The target is a histidine phosphatase family protein from Negativicutes.

Target sequence: SGPLSRAFDTCRFITEYHHVNIRIDERITEISHGRWEGVHADEIKKSYPKEFELWHNRPEQVQMPGGESLEDVRKRVRAAFDDYAAIYQGKTLLVAAHDAVNKVILCDLMGLSMEHFWHFKQDNACINVIEEHEKSWRLVTLNATTHLGYLFSSIEQKGL

Starting minibinder sequence: MIEDLDDYLKRKREESGDDDRELTDEEYSALHLVIELDDDELRRIIYNFPPDTNWRFIIIRIR

Predicted starting complex, target first:
């Protein structure tokens, strides 16, 4: 099985709890990399050397060709989380999303600018916990992997 | 904006014209789920979740 079949198994696992109300929110879709989608990092570095370097050094300044900036993602994801806080008062939500989206929203809710994007790690299947109370957000847990059997991953991100 | 999974699937089937269409593995991997859970359900999911998924989870406790 490939990585996609593992994501499929995860979705089926959740949906087999037929009493669970599952919602889709396209505002928390992963960042669009535009013309970089599906392209190996080595090829991006050759074709867009300045943008690629800037993406890793000053990510807040990058508009990927045909794609999104971190500010674009921040606006749409923050609007979603503000809605969740208003709609689901007194409740607990599980948000299943992806690498860049999570880095952006966790950074933003903590009052950090997008220049800190790469200061957050988001390993596959990691768990983050945040609390909201009266429009104040608290980070309780960041990038927890102990349920997977390790304290941290040594796998480095080679792509975007 | 926020859409029930069943409504999402219905819309995708209408767009494709295939009433029996299921999501592809790629479509499942791109899903962005918001799930309301009680504490017992949350504990079960956390400890039984497939470890090789490409999802990253944020648990939001709204007080």
């Amino acid at each position: 099985s490939g990585p996609l079949s593992r994501a499929f198994d995860t979705c089926r696992f959740i949906t087999e709890y037929h009493h669970v109300n599952i919602r889709i929110d396209e505002r928390i879709t992963e960042i669009s990399h535009g013309r970089w989608e599906g392209v190996h990092a080595d090829e991006i570095k050759k074709s867009y050397p300045k943008e690629f370097e800037l993406w890793h050094n000053r990510p807040e300044q990058v508009q990927m060709p045909g794609g999104e900036s971190l500010e674009d993602v921040r606006k749409r994801v923050r609007a979603a989380f503000d809605d969740y806080a208003a709609i689901y008062q007194g409740k607990t939500l599980l948000v299943a999303a992806h690498d860049a989206v999570n880095k952006v929203i966790l950074c933003d809710l903590m009052g950090l600018s997008m220049e800190h994007f790469w200061h957050f790690k988001q390993d596959n299947a990691c768990i983050n916990v945040i609390e909201e109370h009266e429009k104040s957000w608290r980070l309780v847990t960041l990038n927890a992997t102990t349920h997977l059997g390790y304290l941290f991953s040594s796998i480095e991100q080679k792509g975007l | 904006m926020i859409e029930d999974l069943d409504d999402y699937l219905k819309r995708k089937r209408e767009e494709s014209g295939d009433d029996d269409r299921e999501l592809t593995d790629e479509e499942y991997s791109a899903l962005h789920l918001v799930i309301e859970l009680d504490d017992d359900e949350l504990r079960r999911i956390i400890y039984n979740f497939p470890p090789d998924t490409n999802w990253r989870f944020i648990i939001i406790r709204i007080r």

Nothing here was measured in the lab: the structures are predictions, and each effect is judged from how a model rates the interface.

The first variant, Arg61→Leu/Arg63→Asn, leaves predicted affinity about the same. Both arginines sit at the binder's C-terminal end and form salt bridges with the target's Glu131. Those bridges go, and Leu61 instead rests against the target's Thr92, Val129 and Glu131. Both positions keep their main-chain hydrogen bonds, which may matter more here than charge. The starting design remains the baseline.

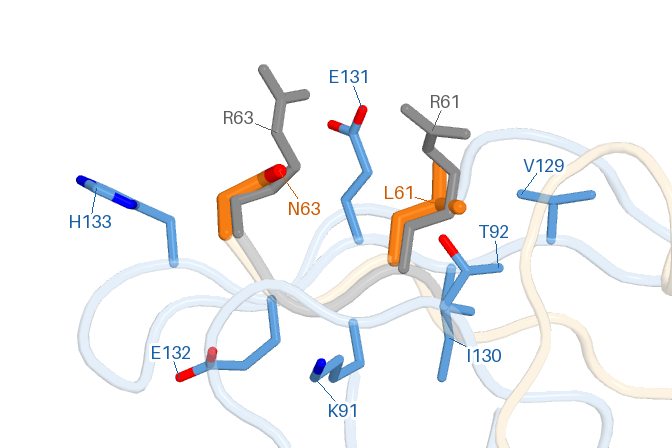
Arg61→Leu/Arg63→Asn near the target's Thr92, Val129 and Glu131, with old side chains in gray, new ones in orange and target residues in blue. Dashes in these pictures mark polar contacts in a single prediction; the description keeps to bonds found in a majority of the models.

With Leu5→Tyr/Ile59→Ser, the calculation shows no real change, and the baseline stays. In the binder's first helix, Tyr5 keeps the leucine's contacts with the target's Ile22 and Ile24 and adds Thr15. In the second strand, Ser59 gives up hydrophobic contact with the target's Ile127 and Val129 but still pairs with the backbone of Asn128 and Ile130. Either both edits are tolerated or a gain offsets a loss.

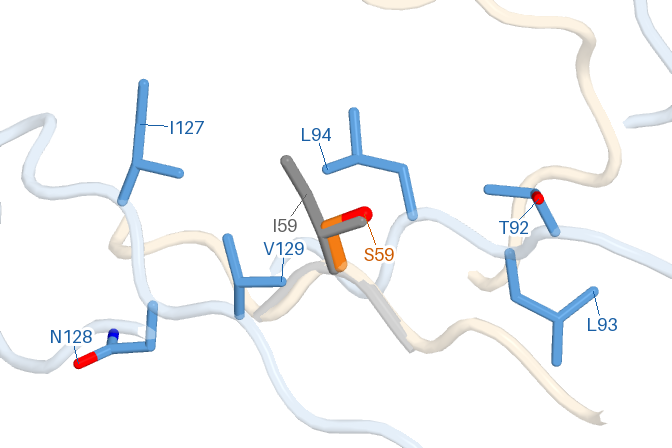
Ile59→Ser beside the target's Ile127, Asn128 and Val129.

Ile58→Leu/Arg63→Met is computed to be neutral and is not kept. Ile58, also in the second strand, nestles among the target's Phe81, Asn102, Leu106 and Ile130; leucine trades Asn102 and Leu106 for Asn128. Met63 lies along the target's Glu131 and His133 without a salt bridge, again suggesting that this terminal charge is dispensable.

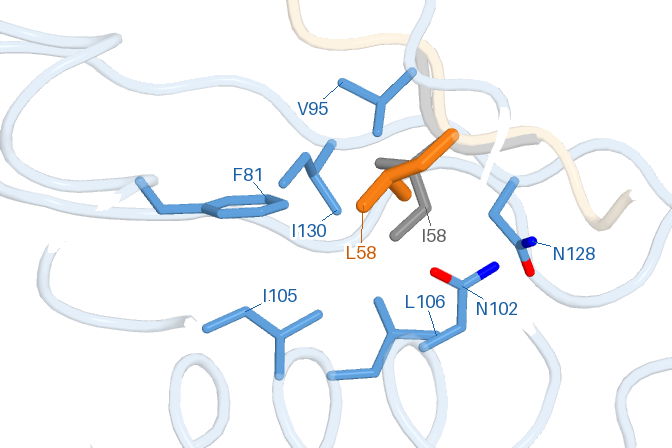
Ile58→Leu among the target's Phe81, Asn102, Leu106 and Ile130.

Predicted affinity holds steady for Asp52→Gly/Ile60→Leu. Glycine in the loop before the second strand removes a salt bridge to the target's Arg6. Leu60 occupies much the same hydrophobic pocket as the isoleucine, lined by the target's Phe81, Leu93, Ile130 and Trp137, while exchanging Val95 for Tyr84. The baseline is unchanged.

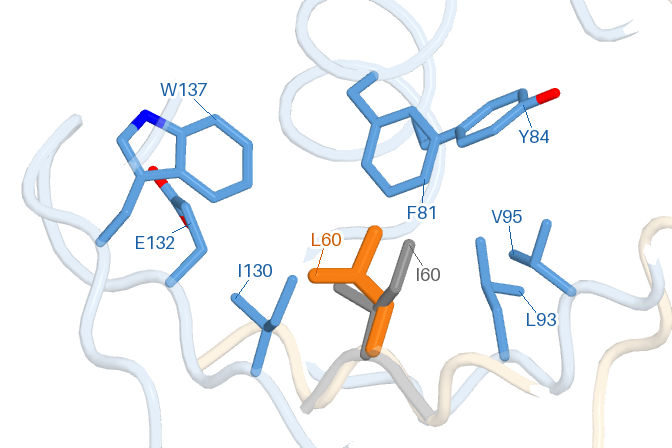
Ile60→Leu amid the target's Phe81, Tyr84, Leu93 and Trp137.

Val34→Gln/Arg61→Lys is neither favored nor disfavored by the calculation, so it is set aside. Val34, in the binder's first strand, touches the target's Tyr84 and Leu93 and pairs with the backbone of Arg23, whereas glutamine meets only Tyr88. Lys61 stays against the target's Glu131 but forms no salt bridge. The contacts do not explain why these losses cost so little.

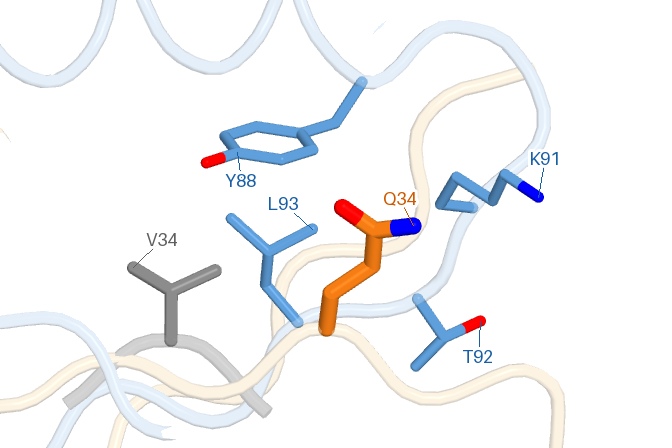
Val34→Gln near the target's Tyr88 and Leu93, with the old binder laid onto the new pose.

For Leu31→Val/Ile62→Phe, predicted binding is essentially unaltered. The shorter Val31, in the loop leading into the first strand, still reaches the target's Ile24. Phe62 retains the isoleucine's contacts with the target's Ala85, Tyr88, Gln89 and Leu93 and extends to Tyr84, Glu132 and Trp137. There is evidently room for a ring, but the wider contact brings no net benefit in this pair, and neither edit is kept.

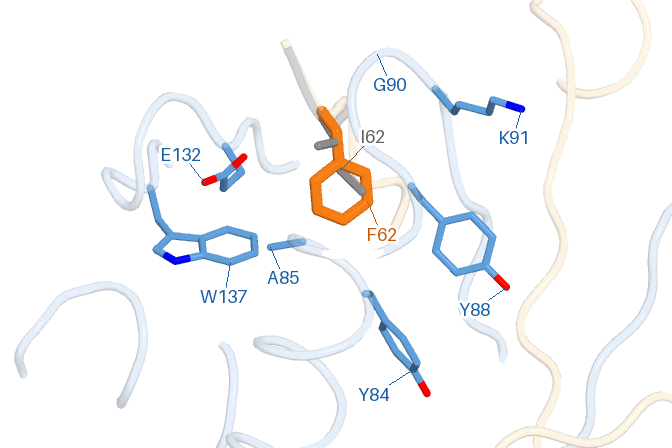
Ile62→Phe among the target's Tyr84, Ala85, Tyr88 and Trp137.

Tyr28→Phe/Ile58→Val also makes little difference to predicted affinity. In the binder's second helix, Phe28 stays against the target's Phe8 but loses Cys11. Val58 withdraws from the target's Phe81, Asn102 and Leu106, keeping Ile130 and the main-chain bond to Val95. Together with the leucine variant, this suggests that position 58 accepts aliphatic side chains of differing shape. The baseline stands.

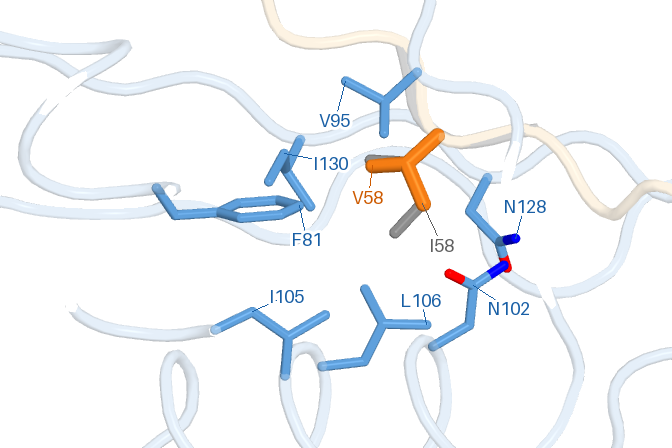
Ile58→Val near the target's Phe81, Val95 and Ile130.

The calculation is indifferent to Arg11→Met/Ile35→Met, and both edits are dropped. Arg11 reaches from the first helix to form a salt bridge with the target's Glu26, while methionine finds no lasting partner. In the first strand, Met35 exchanges the target's Ile14 for Val20 and keeps Ile22 and Leu94, as one might expect of a flexible nonpolar side chain on a hydrophobic patch.

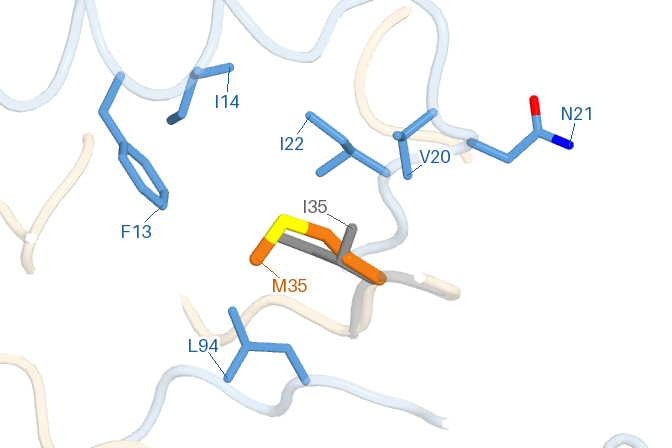
Ile35→Met beside the target's Ile14, Val20, Ile22 and Leu94.

With Asn48→Arg/Asp52→Gly, predicted affinity increases. Asn48, in the binder's third helix, lay against the target's Phe13; the longer, positively charged arginine forms a salt bridge with Glu16. Gly52 gives up the bridge to the target's Arg6 and only grazes Arg6 and Asp9. Since Gly52 appeared earlier in a neutral pair, Arg48 is the likelier contributor, although neither is tested alone. Both enter the baseline.

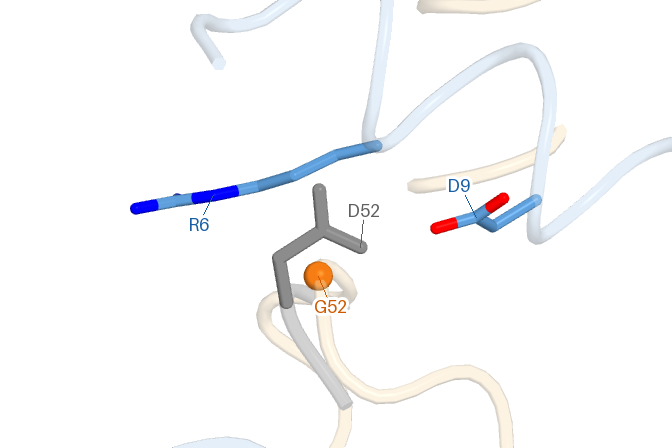
Asp52→Gly near the target's Arg6 and Asp9.

Predicted affinity falls for Arg56→Ser/Ile62→Tyr, and the pair is discarded. At the start of the second strand, Arg56 threads among the target's His98, Asp99, Gln122, Asp123, Asn124 and Cys126. Serine hydrogen-bonds to Asn102 but is too short to maintain that packing. Tyr62 sits much as phenylalanine did, adding a hydrogen bond to the backbone of the target's Phe81. Because phenylalanine was tolerated, the vacated space at 56 is the more plausible cause, though the tyrosine hydroxyl cannot be excluded.

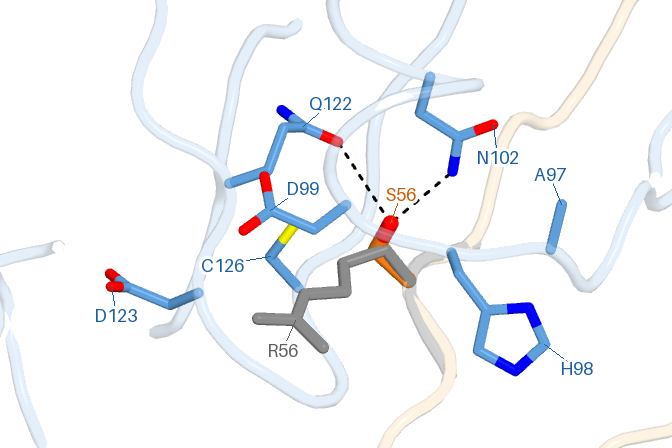
Arg56→Ser near the target's His98, Asp99, Asn102 and Gln122.

His32→Pro/Ile60→Leu is favored by the calculation and becomes the baseline. Just before the first strand, His32 hydrogen-bonded to the target's His98 and to the backbone of Ile28 and Glu30. Proline gives up these bonds, sits against the target's Ile24, Ile28 and Thr29, and makes a main-chain bond with its Asp25. Leu60 again trades the target's Val95 for Tyr84. Its earlier neutral showing points toward position 32, where a compact side chain may fit better than histidine, but the edits could also act together.

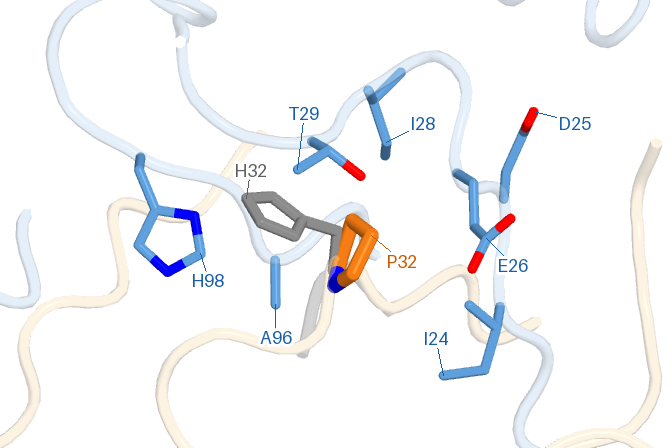
His32→Pro beside the target's Ile24, Ile28, Thr29 and His98.

Leu42→Asn/Phe57→Ile has no appreciable effect on predicted binding and is not adopted. In the third helix, Asn42 loses the leucine's contact with the target's Thr92 and merely brushes Val20. Ile57 keeps the strand's hydrogen bonds to the target's Cys126 and Asn128 and its contact with Leu94, swapping Ala96 and Ala125 for Ile127. The position seems not to require an aromatic ring.

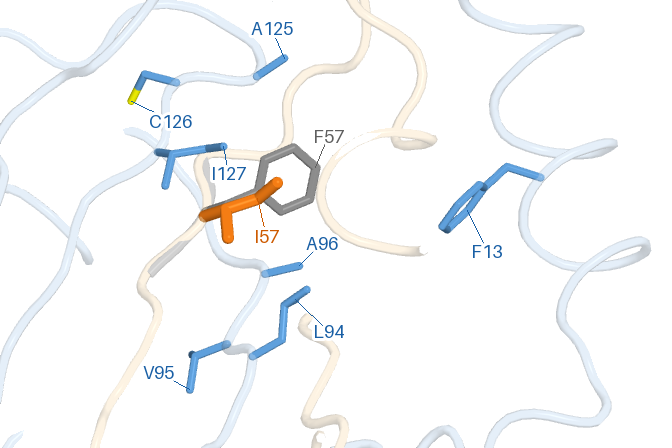
Phe57→Ile among the target's Leu94, Ala96, Ala125 and Ile127.

Glu3→Met/Arg56→His comes out level with the baseline in the calculation, so nothing is carried forward. Residue 3, near the binder's N-terminus, holds the target's Ile24 through the main chain with either side chain. Unlike serine, His56 preserves the arginine's packing against the target's His98, Asp99 and Gln122 through Asn124, though the hydrogen bond to Asn124 goes. Filling this site may count for more than carrying a full positive charge.

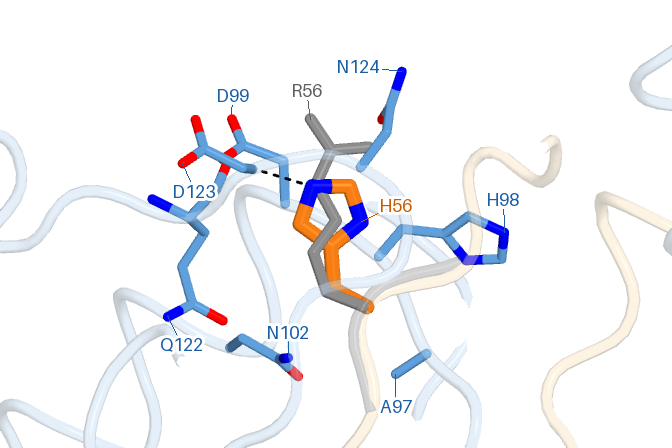
Arg56→His among the target's His98, Asp99, Gln122 and Asn124.

Predicted affinity scarcely moves with Leu5→Gly/Pro32→Thr, and the baseline is retained. Gly5 loses side-chain contact with the target's Ile22 and Ile24 but keeps the backbone bond to Ile22. Thr32 stays against the target's Ile28 and Thr29, trades Ile24 for Ala97, and adds a hydrogen bond to the backbone of its Asp25. Proline's rigidity therefore seems unnecessary when another compact residue takes its place.

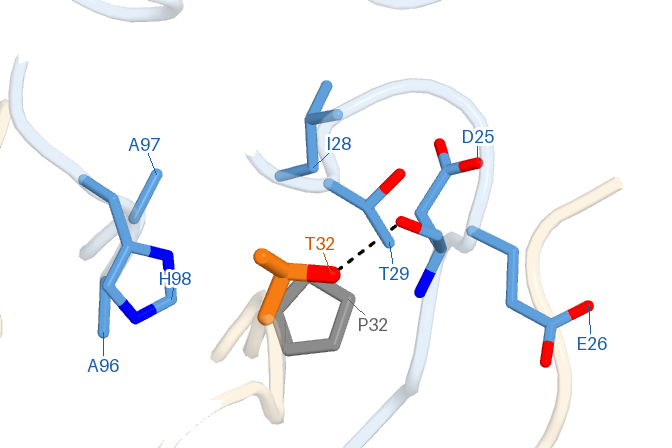
Pro32→Thr near the target's Asp25, Ile28, Thr29 and Ala97.

Arg56→Gln/Ile62→Arg is predicted to improve binding, and both edits join the baseline. Gln56 retains the arginine's packing and its hydrogen bonds to the target's Gln122 and Asn124, and adds one to the backbone of Asp99; an amide, able both to donate and to accept, suits such polar surroundings. Arg62 leaves the target's Tyr84, Tyr88 and Leu93 and loses the main-chain bonds to Gly90 and Lys91. In return it forms a salt bridge with Glu132 and a hydrogen bond to the backbone of Ala85. Either edit, or both, could be responsible.

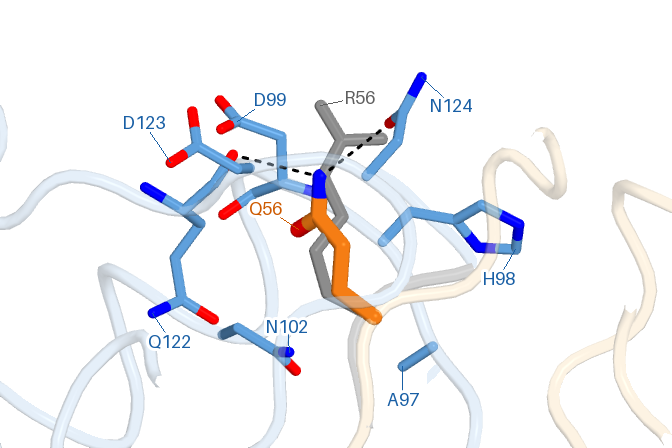
Arg56→Gln among the target's Asp99, Asn102, Gln122 and Asn124.

Ile2→Met/Tyr8→Phe is computed to be unfavorable and is not kept. At the N-terminus, Met2 retains the isoleucine's contacts with the target's Arg23, Asp25 and Tyr84 and adds Tyr88. Phe8, in the first helix, still touches the target's Ile24 but lacks the hydroxyl that bonded to Glu26, and the binder's Lys12 loses its salt bridge to that same glutamate. Weakening this polar cluster is a plausible explanation, though the methionine may contribute.

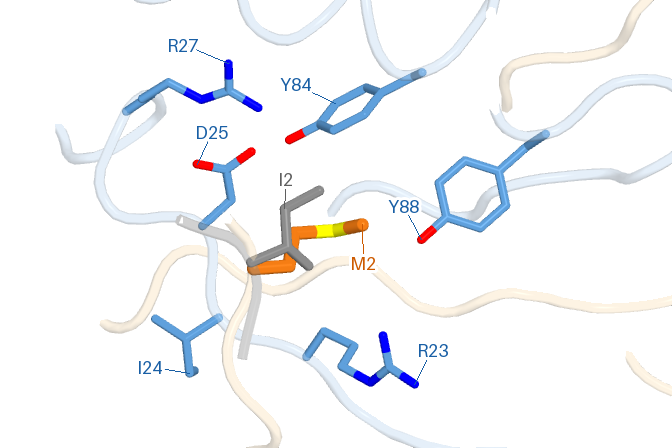
Ile2→Met near the target's Arg23, Asp25, Tyr84 and Tyr88.

Ile35→Phe/Arg62→Asn leaves predicted affinity roughly where it was, and the baseline holds. Phe35 keeps contact with the target's Ile22 and Leu94 and also reaches Ile14. Asn62 loses the salt bridge to the target's Glu132, but hydrogen-bonds to the backbone of Tyr88 and restores the pairing with Gly90 and Lys91. The bridge thus appears replaceable, unless Phe35 masks its loss.

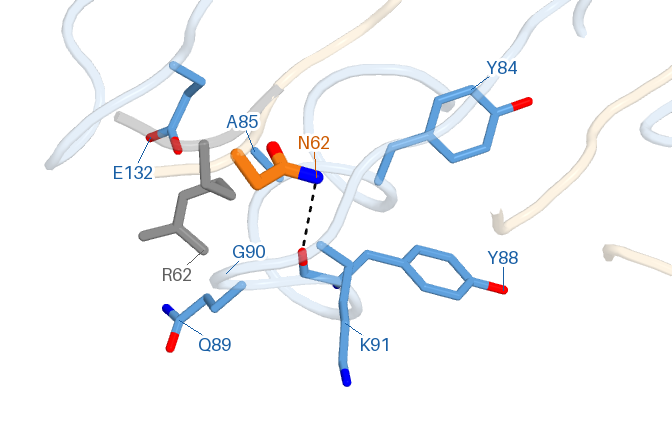
Arg62→Asn near the target's Tyr88, Gly90, Lys91 and Glu132.

The best design overall carries His32→Pro/Asn48→Arg/Asp52→Gly/Arg56→Gln/Ile60→Leu/Ile62→Arg. Its predicted binding is far better than that of the starting design, and its interface is modelled with confidence.

Final sequence: MIEDLDDYLKRKREESGDDDRELTDEEYSALPLVIELDDDELRRIIYRFPPGTNWQFIILRRR

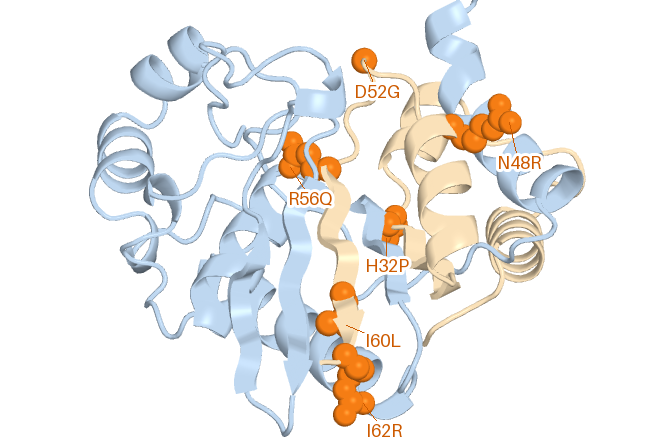
The final complex, with the target in pale blue, the binder in pale orange and the side chains that differ from the start as orange spheres.

The predictions favor a binder built on main-chain pairing: positions 33 to 37 run along the target's Thr92 to Ala96, and positions 56 to 61 bond to both Leu93 to Ala97 and Cys126 to Glu132. Nonpolar side chains suit 35, 57, 58 and 60, with latitude in shape, while the unedited Trp55 lies against the target's Ala96 to His98. Position 56 appears to want a polar side chain long enough to fill the site by the target's Asp99 and Asn124, with glutamine in the best design. A compact proline or threonine suits 32, and arginine or asparagine suits 62. Arg48 with Gly52 is also favored, although in the final model Arg48 meets the target's Phe13 and His18 rather than Glu16, so its benefit cannot be pinned on a salt bridge.

The combinations to avoid are serine at 56 with tyrosine at 62, and methionine at 2 with phenylalanine at 8. The cautious reading is to keep position 56 filled and to preserve the bonds from the binder's Tyr8 and Lys12 to the target's Glu26. The calculation shows little preference for the charges at 61 and 63, or for added bulk alone.